Designing a minibinder against an archaeal homeodomain-like domain protein

The target was a homeodomain-like domain protein from Archaea, possibly one domain of a longer chain: MVKILKGESFLPNYTARELTELYHKEEDPKAKVRLLAAILRKEGKTFNEIGSSLKYPLTTVRDWLIRHWFK

The starting design was a 78-residue minibinder: GPPPEEEEDEGAGPAAKKQQAQAKAAVSTPEGQKAYQKEAQAATSKTLKKTFPGMSPKKIKKEAKSLAKATVDDIPAS

This is the structural model for those sequences.
Amino acid sequence: MVKILKGESFLPNYTARELTELYHKEEDPKAKVRLLAAILRKEGKTFNEIGSSLKYPLTTVRDWLIRHWFK
Amino acid sequence: GPPPEEEEDEGAGPAAKKQQAQAKAAVSTPEGQKAYQKEAQAATSKTLKKTFPGMSPKKIKKEAKSLAKATVDDIPAS
């Protein structure tokens, strides 16, 4: 069984505040939605909860957050 | 104690794969794209209000529309 990090352990070098700042500075809607997903993950939400919050398939959310596609 | 910092990887399960297939099928037509975007816009609006309590309703609506369009555009490639 595979366990994947969330909350404070997710992206330990970034705080939720720092991700929020990056979100508001970002101009590309695709990058913004990925940053929003990262903020929700930092808040401790599951992939399923994030997918429901954004109407994204769970598999897409998982791929973003595991691979850290946002920059 | 602090909340768990881990979750089970549900993204590999049959339910997750079915959800992905359903989303791809839904956005394969113009009618499906419009319906999906409307739902994504509503969900994203609620999420923005919760995540950013100081964000104005006008900004929430504009951002949710933009993010929902990106969501719909991204699903076929995922």

The site combined the target's N-terminal strand, a helical face bearing Y23, V33, L36 and L40, and the K55 to P57 loop, with basic residues such as K30, K32 and R62 around them. The starting binder paired its own acidic strand with the target's and set its three helices against the rest.

All structures and effects here came from computation, and none was measured by experiment. Each trial made one or more swaps in the incumbent, the best binder up to that point.

With E5S in place, the binder in trial 1 was predicted to match the starting design. Serine kept this loop position's backbone hydrogen bond to target K6 and removed a negative charge near target E8, but gave up a hydrogen bond to the backbone of target S9. Relief and loss may have cancelled, and the swap was not kept.

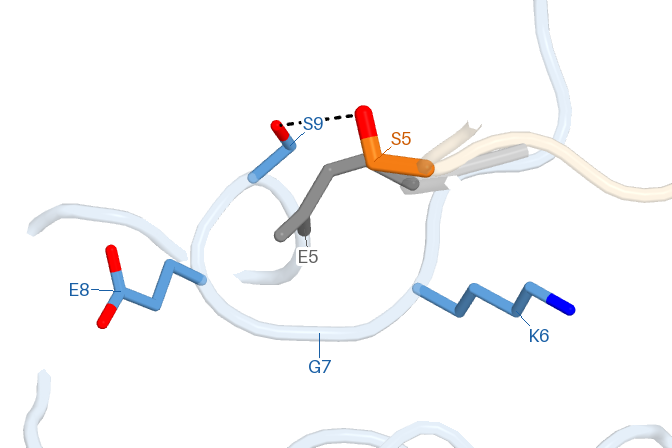
E5S beside target K6, E8 and S9, with the old side chain gray, the new one orange and target residues blue. Only one of the repeated predictions is pictured each time, with dashes for its possible hydrogen bonds; the text goes by what most predictions agree on, which may be fewer bonds.

In trial 2, A12E seemed to leave predicted affinity where it was. The loop alanine had no lasting partner, whereas glutamate formed a salt bridge with target R62. An exposed ion pair often barely repays the cost of shedding water, which may be why the starting design held its place.

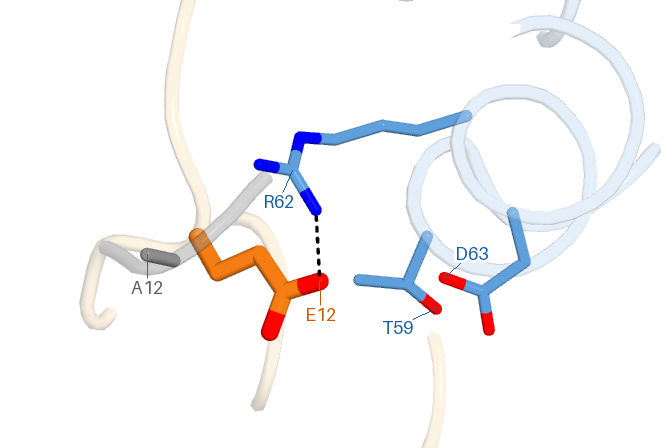
A12E with target T59, R62 and D63.

Trial 3 assessed E5S, A12E and P76L together; the variant was predicted to bind more strongly and became the incumbent. Binder S5 only grazed target K6, while E12 lay against target R62 as well as pairing with its charge. Position 76, in the third helix, made no steady contact as either residue, but nearby binder T71 gained hydrogen bonds to target Y56 and binder S78 left target T60. Since the other two swaps had been neutral singly, removing the proline may have let this helix settle, although P76L was never tried alone.

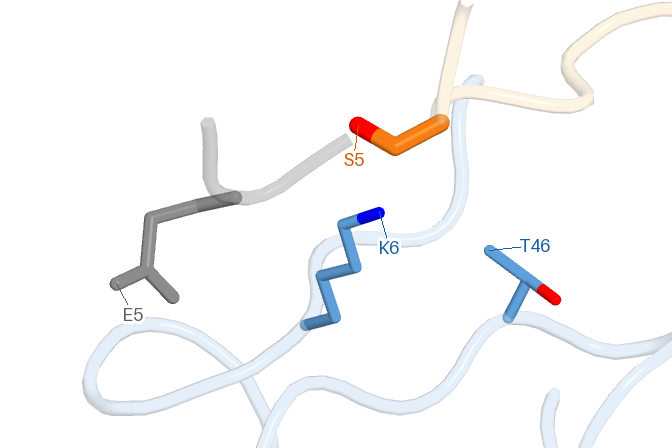
E5S near target K6 and T46, with the old binder laid onto the new pose.

Carrying E7Q, G11N and A16N, the trial 4 binder was predicted to underperform the incumbent. In the strand, glutamine lost the glutamate's contact with target T46, and binder E6 came away from target K3. The loop's N11 merely brushed target L58, though N16 in the first helix packed against it. A loosened strand is a plausible cause, but no swap could be singled out.

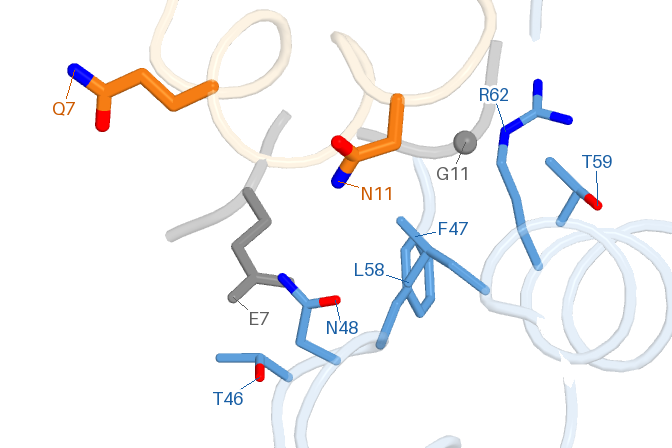
E7Q and G11N with target T46, F47, L58 and R62.

In trial 5, L67P appeared to leave computed affinity far lower. The leucine had reached from the third helix onto target P29, K32 and V33, and proline retained only V33. Further along, binder A70 lost target P29, and binder T71 lost a hydrogen bond to target Y56. Proline lacks the amide hydrogen a helix needs, so it probably both shrank a hydrophobic contact and distorted the helix, beyond what new contacts elsewhere could repay.

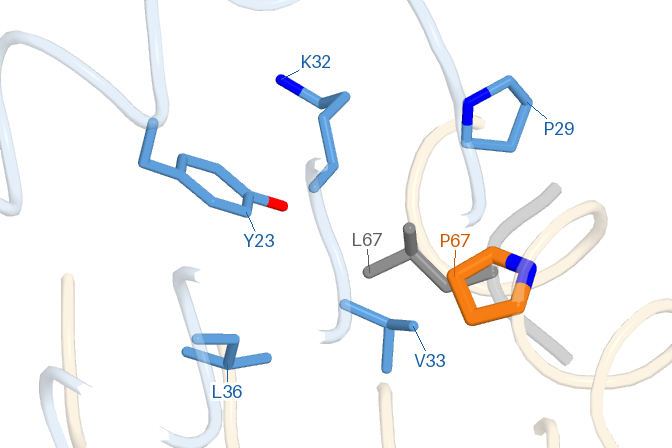
L67P among target Y23, P29, K32, V33 and L36.

Trial 6 tested S5K, E63K and S66A, and the variant was modelled as binding less strongly than the incumbent. Binder E63, in the third helix, had hydrogen-bonded to target Y23 and formed a salt bridge with target K32. Lysine did neither and brought a like charge to that patch. Positions 5 and 66 hardly touched the target before or after, so the charge reversal is the likeliest cause, though it was not isolated.

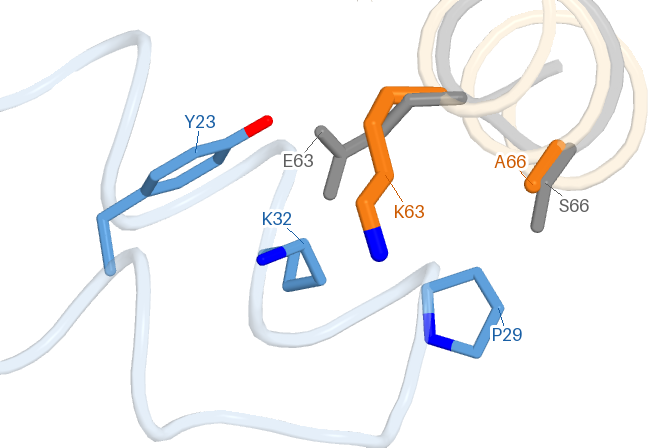
E63K and S66A with target Y23, P29 and K32.

With E7F, Q19V and T51W, the trial 7 binder fell short of the incumbent in the prediction. F7 lost the strand's contact with target T46. In the first helix, V19 lost both the packing on target P57 and the hydrogen bond to the backbone of target L58, which a valine side chain cannot make. In the second, W51 lay on target L40 and E43 instead of L36. Binder T71 also lost its hydrogen bonds to target Y56, so the added hydrophobic surface may not have covered the polar losses.

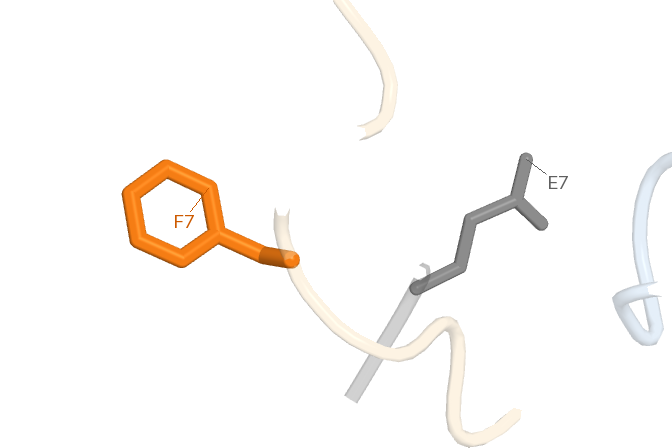
E7F, with the old binder laid onto the new pose and no target residue close enough to draw.

E7D, in trial 8, seemed to leave expected affinity unchanged. The shorter acid no longer reached target T46, while binder E10 gained a backbone hydrogen bond to target R62. Losing that threonine contact was therefore tolerable here, and is unlikely by itself to explain trials 4 and 7.

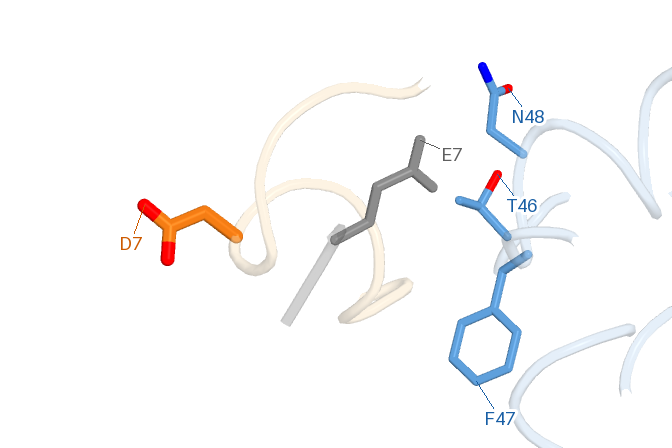
E7D with target T46, F47 and N48.

The T44V variant of trial 9 was predicted to bind about as strongly as the incumbent. Threonine in the second helix had only skimmed target S53 and L54, and the similarly shaped but nonpolar valine packed against that leucine. Binder T51 lost target L36, however, and binder D74 lost its salt bridge to target R34, suggesting an even exchange.

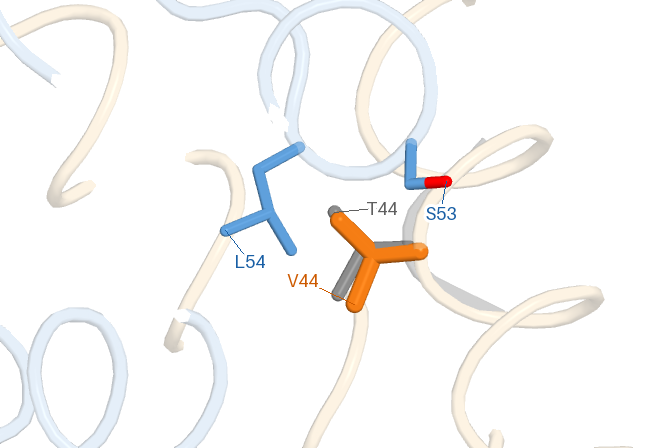
T44V beside target S53 and L54.

With F52L in place, the trial 10 binder drew level with the incumbent in the calculation. The loop phenylalanine had covered target T20, Y23, H24, L36 and I39, of which leucine reached just T20 and Y23. Binder L48 and M55 took up target L36 and H24 respectively, perhaps compensating for the missing ring.

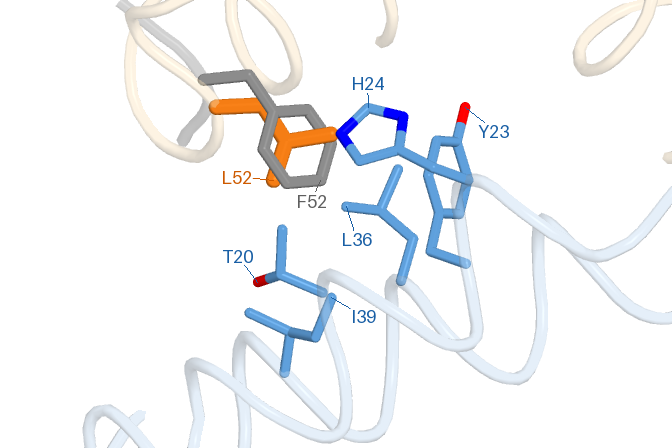
F52L against target T20, Y23, H24, L36 and I39.

In trial 11, E8Y, E12W and F52W together appeared to leave modelled affinity where it was. Y8 replaced a salt bridge to target K3 with packing, and W12 gave up the bridge to target R62 while spreading over target F47, R62 and I66. W52 covered the same patch as the phenylalanine. There was apparently room for large aromatics, but no net reward.

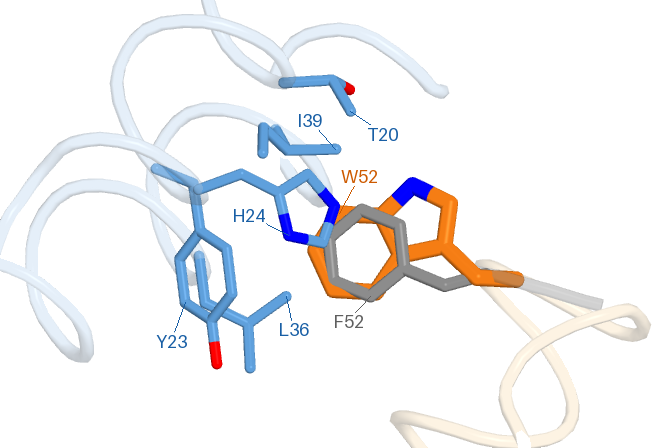
F52W against target T20, Y23, H24, L36 and I39.

Trial 12 examined S5W, and predicted binding was about as strong as the incumbent's. Where serine had grazed target K6, tryptophan lay along target K3, I4 and L5. Binder E6 and E7 meanwhile lost target K3 and T46, so the ring may have gained its contacts at its neighbours' expense.

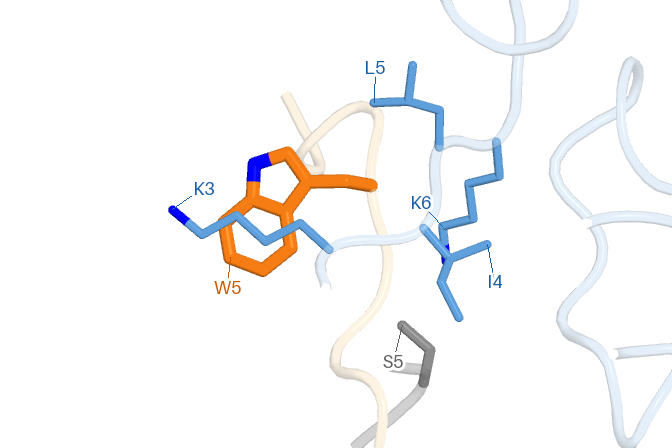
S5W along target K3 to K6, with the old binder laid onto the new pose.

With Q33R, the trial 13 binder was computed to match the incumbent. Neither side chain at this second-helix position held on to the target. New contacts elsewhere, from binder E10 to target F47 and binder Q20 to target P57, brought no evident benefit.

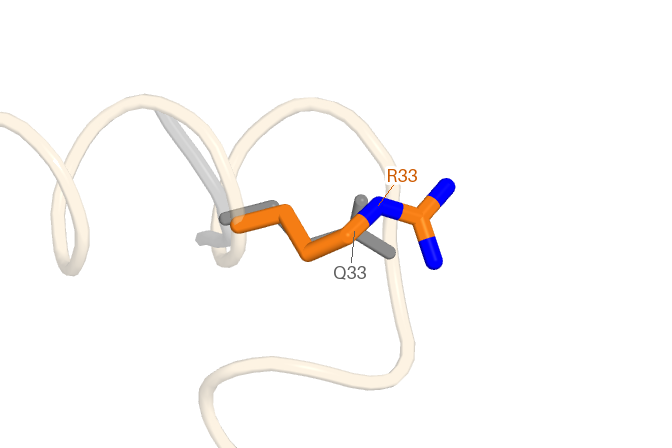
Q33R, with no target residue close enough to draw.

In trial 14, Q19L, A70N and T71V seemed to leave predicted affinity much the same. L19 lost the glutamine's hold on target P57 and L58, and N70 kept target K30 but not P29. V71, lacking a hydroxyl, lost the side-chain hydrogen bond to target Y56 but retained the packing and the backbone bond. The side-chain bonds from binder positions 19 and 71 thus looked dispensable, at least in this combination.

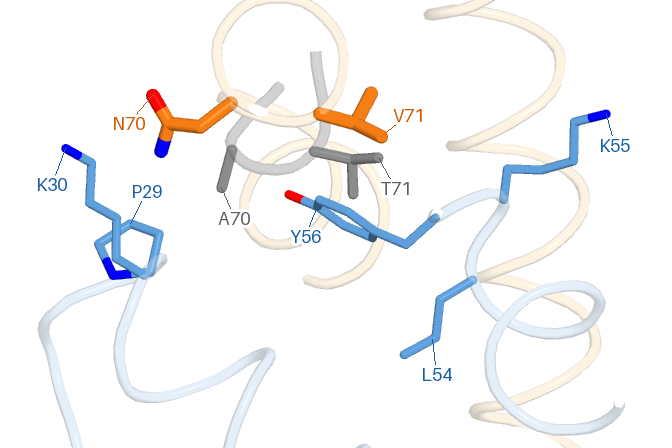
T71V and A70N with target P29, K30 and Y56.

Trial 15 assessed E10H; the variant was expected to bind about as strongly as the incumbent. The loop glutamate had only fleeting contact with target N48 and L58. Histidine came with a backbone hydrogen bond to target R62, possibly offset by binder E6 and E7 slipping off target K3 and T46.

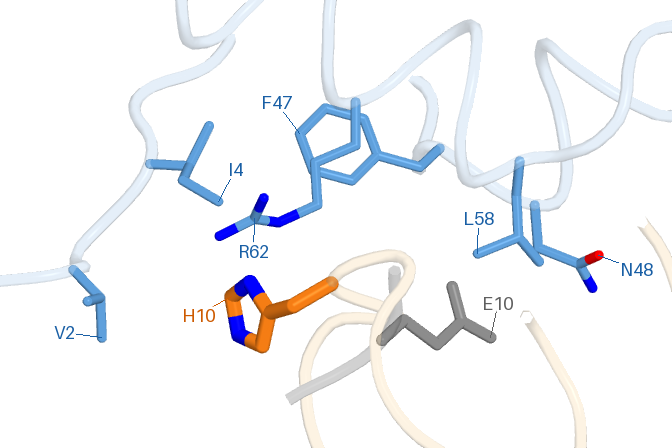
E10H with target F47, N48, L58 and R62.

With L48I in place, the trial 16 binder was predicted to equal the incumbent. Both isomers sat in the second helix at the fringe of target Y23 and L36, and no other contact changed, as one might expect of a conservative swap at a lightly engaged position.

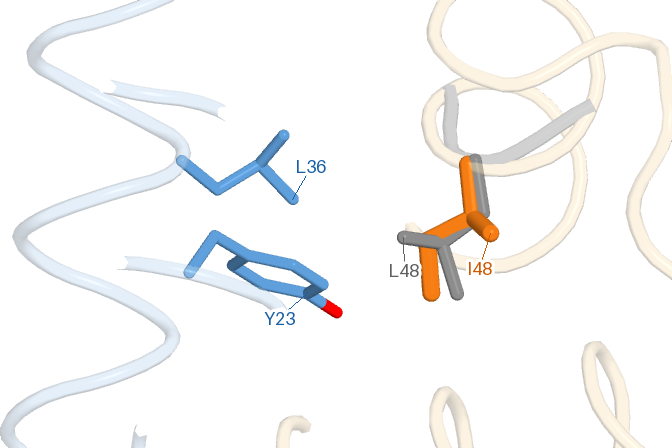
L48I near target Y23 and L36.

In trial 17, G13S appeared to raise predicted affinity, and the variant became the incumbent. Neither residue made steady contact with the target. Yet binder D9 gained backbone pairing and packing with target V2, and binder E7 gained packing on target K6, while binder E12 stopped packing on target R62. Serine is less flexible than glycine, so it may have steadied the loop leading out of the strand.

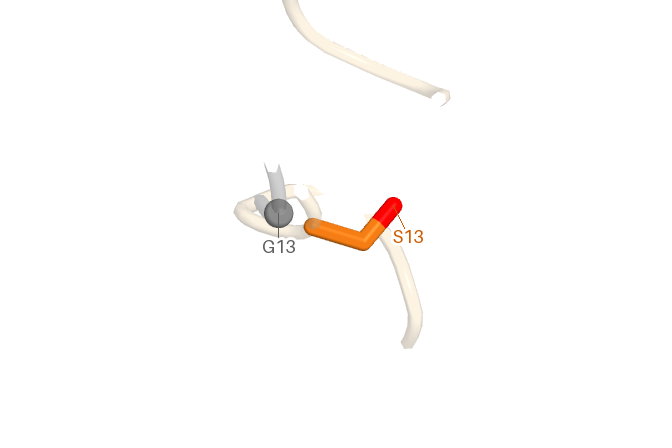
G13S, with no target residue near enough to be shown.

Trial 18 tested D9W, A40Q and I75Y, and the variant was predicted to bind far less strongly than the incumbent. D9 had paired with the backbone of target V2, packed on target V2 and I4, and formed a salt bridge with target R62. Tryptophan simply lay on target F47 and R62. Q40 added a hydrogen bond to the backbone of target L54 and Y75 added packing on target Y56, but binder A16 and Q19 lost their packing on target L58 and P57. Unfastening the end of the strand is a likely explanation, though the bulkier helix residues may have shared the blame.

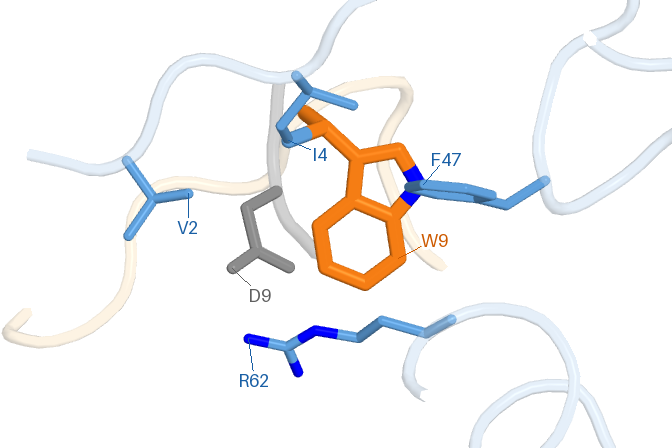
D9W with target V2, I4, F47 and R62.

The best design, from trial 17, carried E5S, A12E, G13S and P76L and was predicted to bind far better than the start: GPPPSEEEDEGESPAAKKQQAQAKAAVSTPEGQKAYQKEAQAATSKTLKKTFPGMSPKKIKKEAKSLAKATVDDILAS

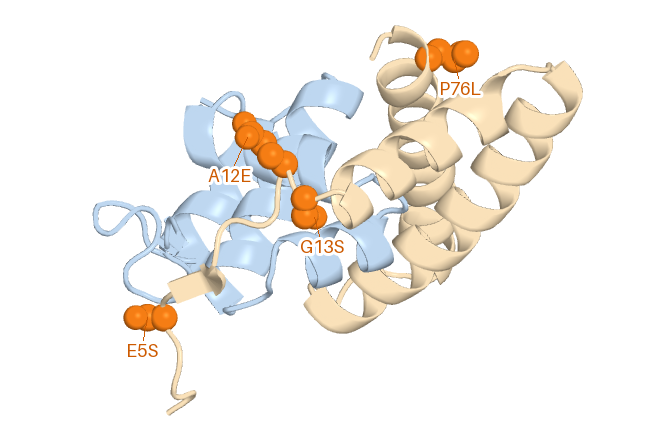
The final complex, with the target pale blue, the binder pale orange and the side chains changed by E5S, A12E, G13S and P76L as orange spheres.

The predictions favored a binder that paired its backbone with target V2, I4 and K6 and met the target's basic residues with acids: E7 for target R41, D9 for target R62, E39 for target K55, E63 for target K32, and D74 for target K30 and R34. On the helical face they favored leucine at binder position 67 and a sizeable hydrophobic residue at 52, where leucine served as well as phenylalanine. Binder Y36, A40, T71 and I75 supplied packing around the target's K55 to P57 loop.

Both gains came with the replacement of a glycine or proline that made no steady contact itself, whereas extra aromatic bulk brought no predicted advantage. The models argued most clearly against proline at binder position 67 and, on the weaker evidence of combined swaps, against giving up the acids at 7, 9 and 63.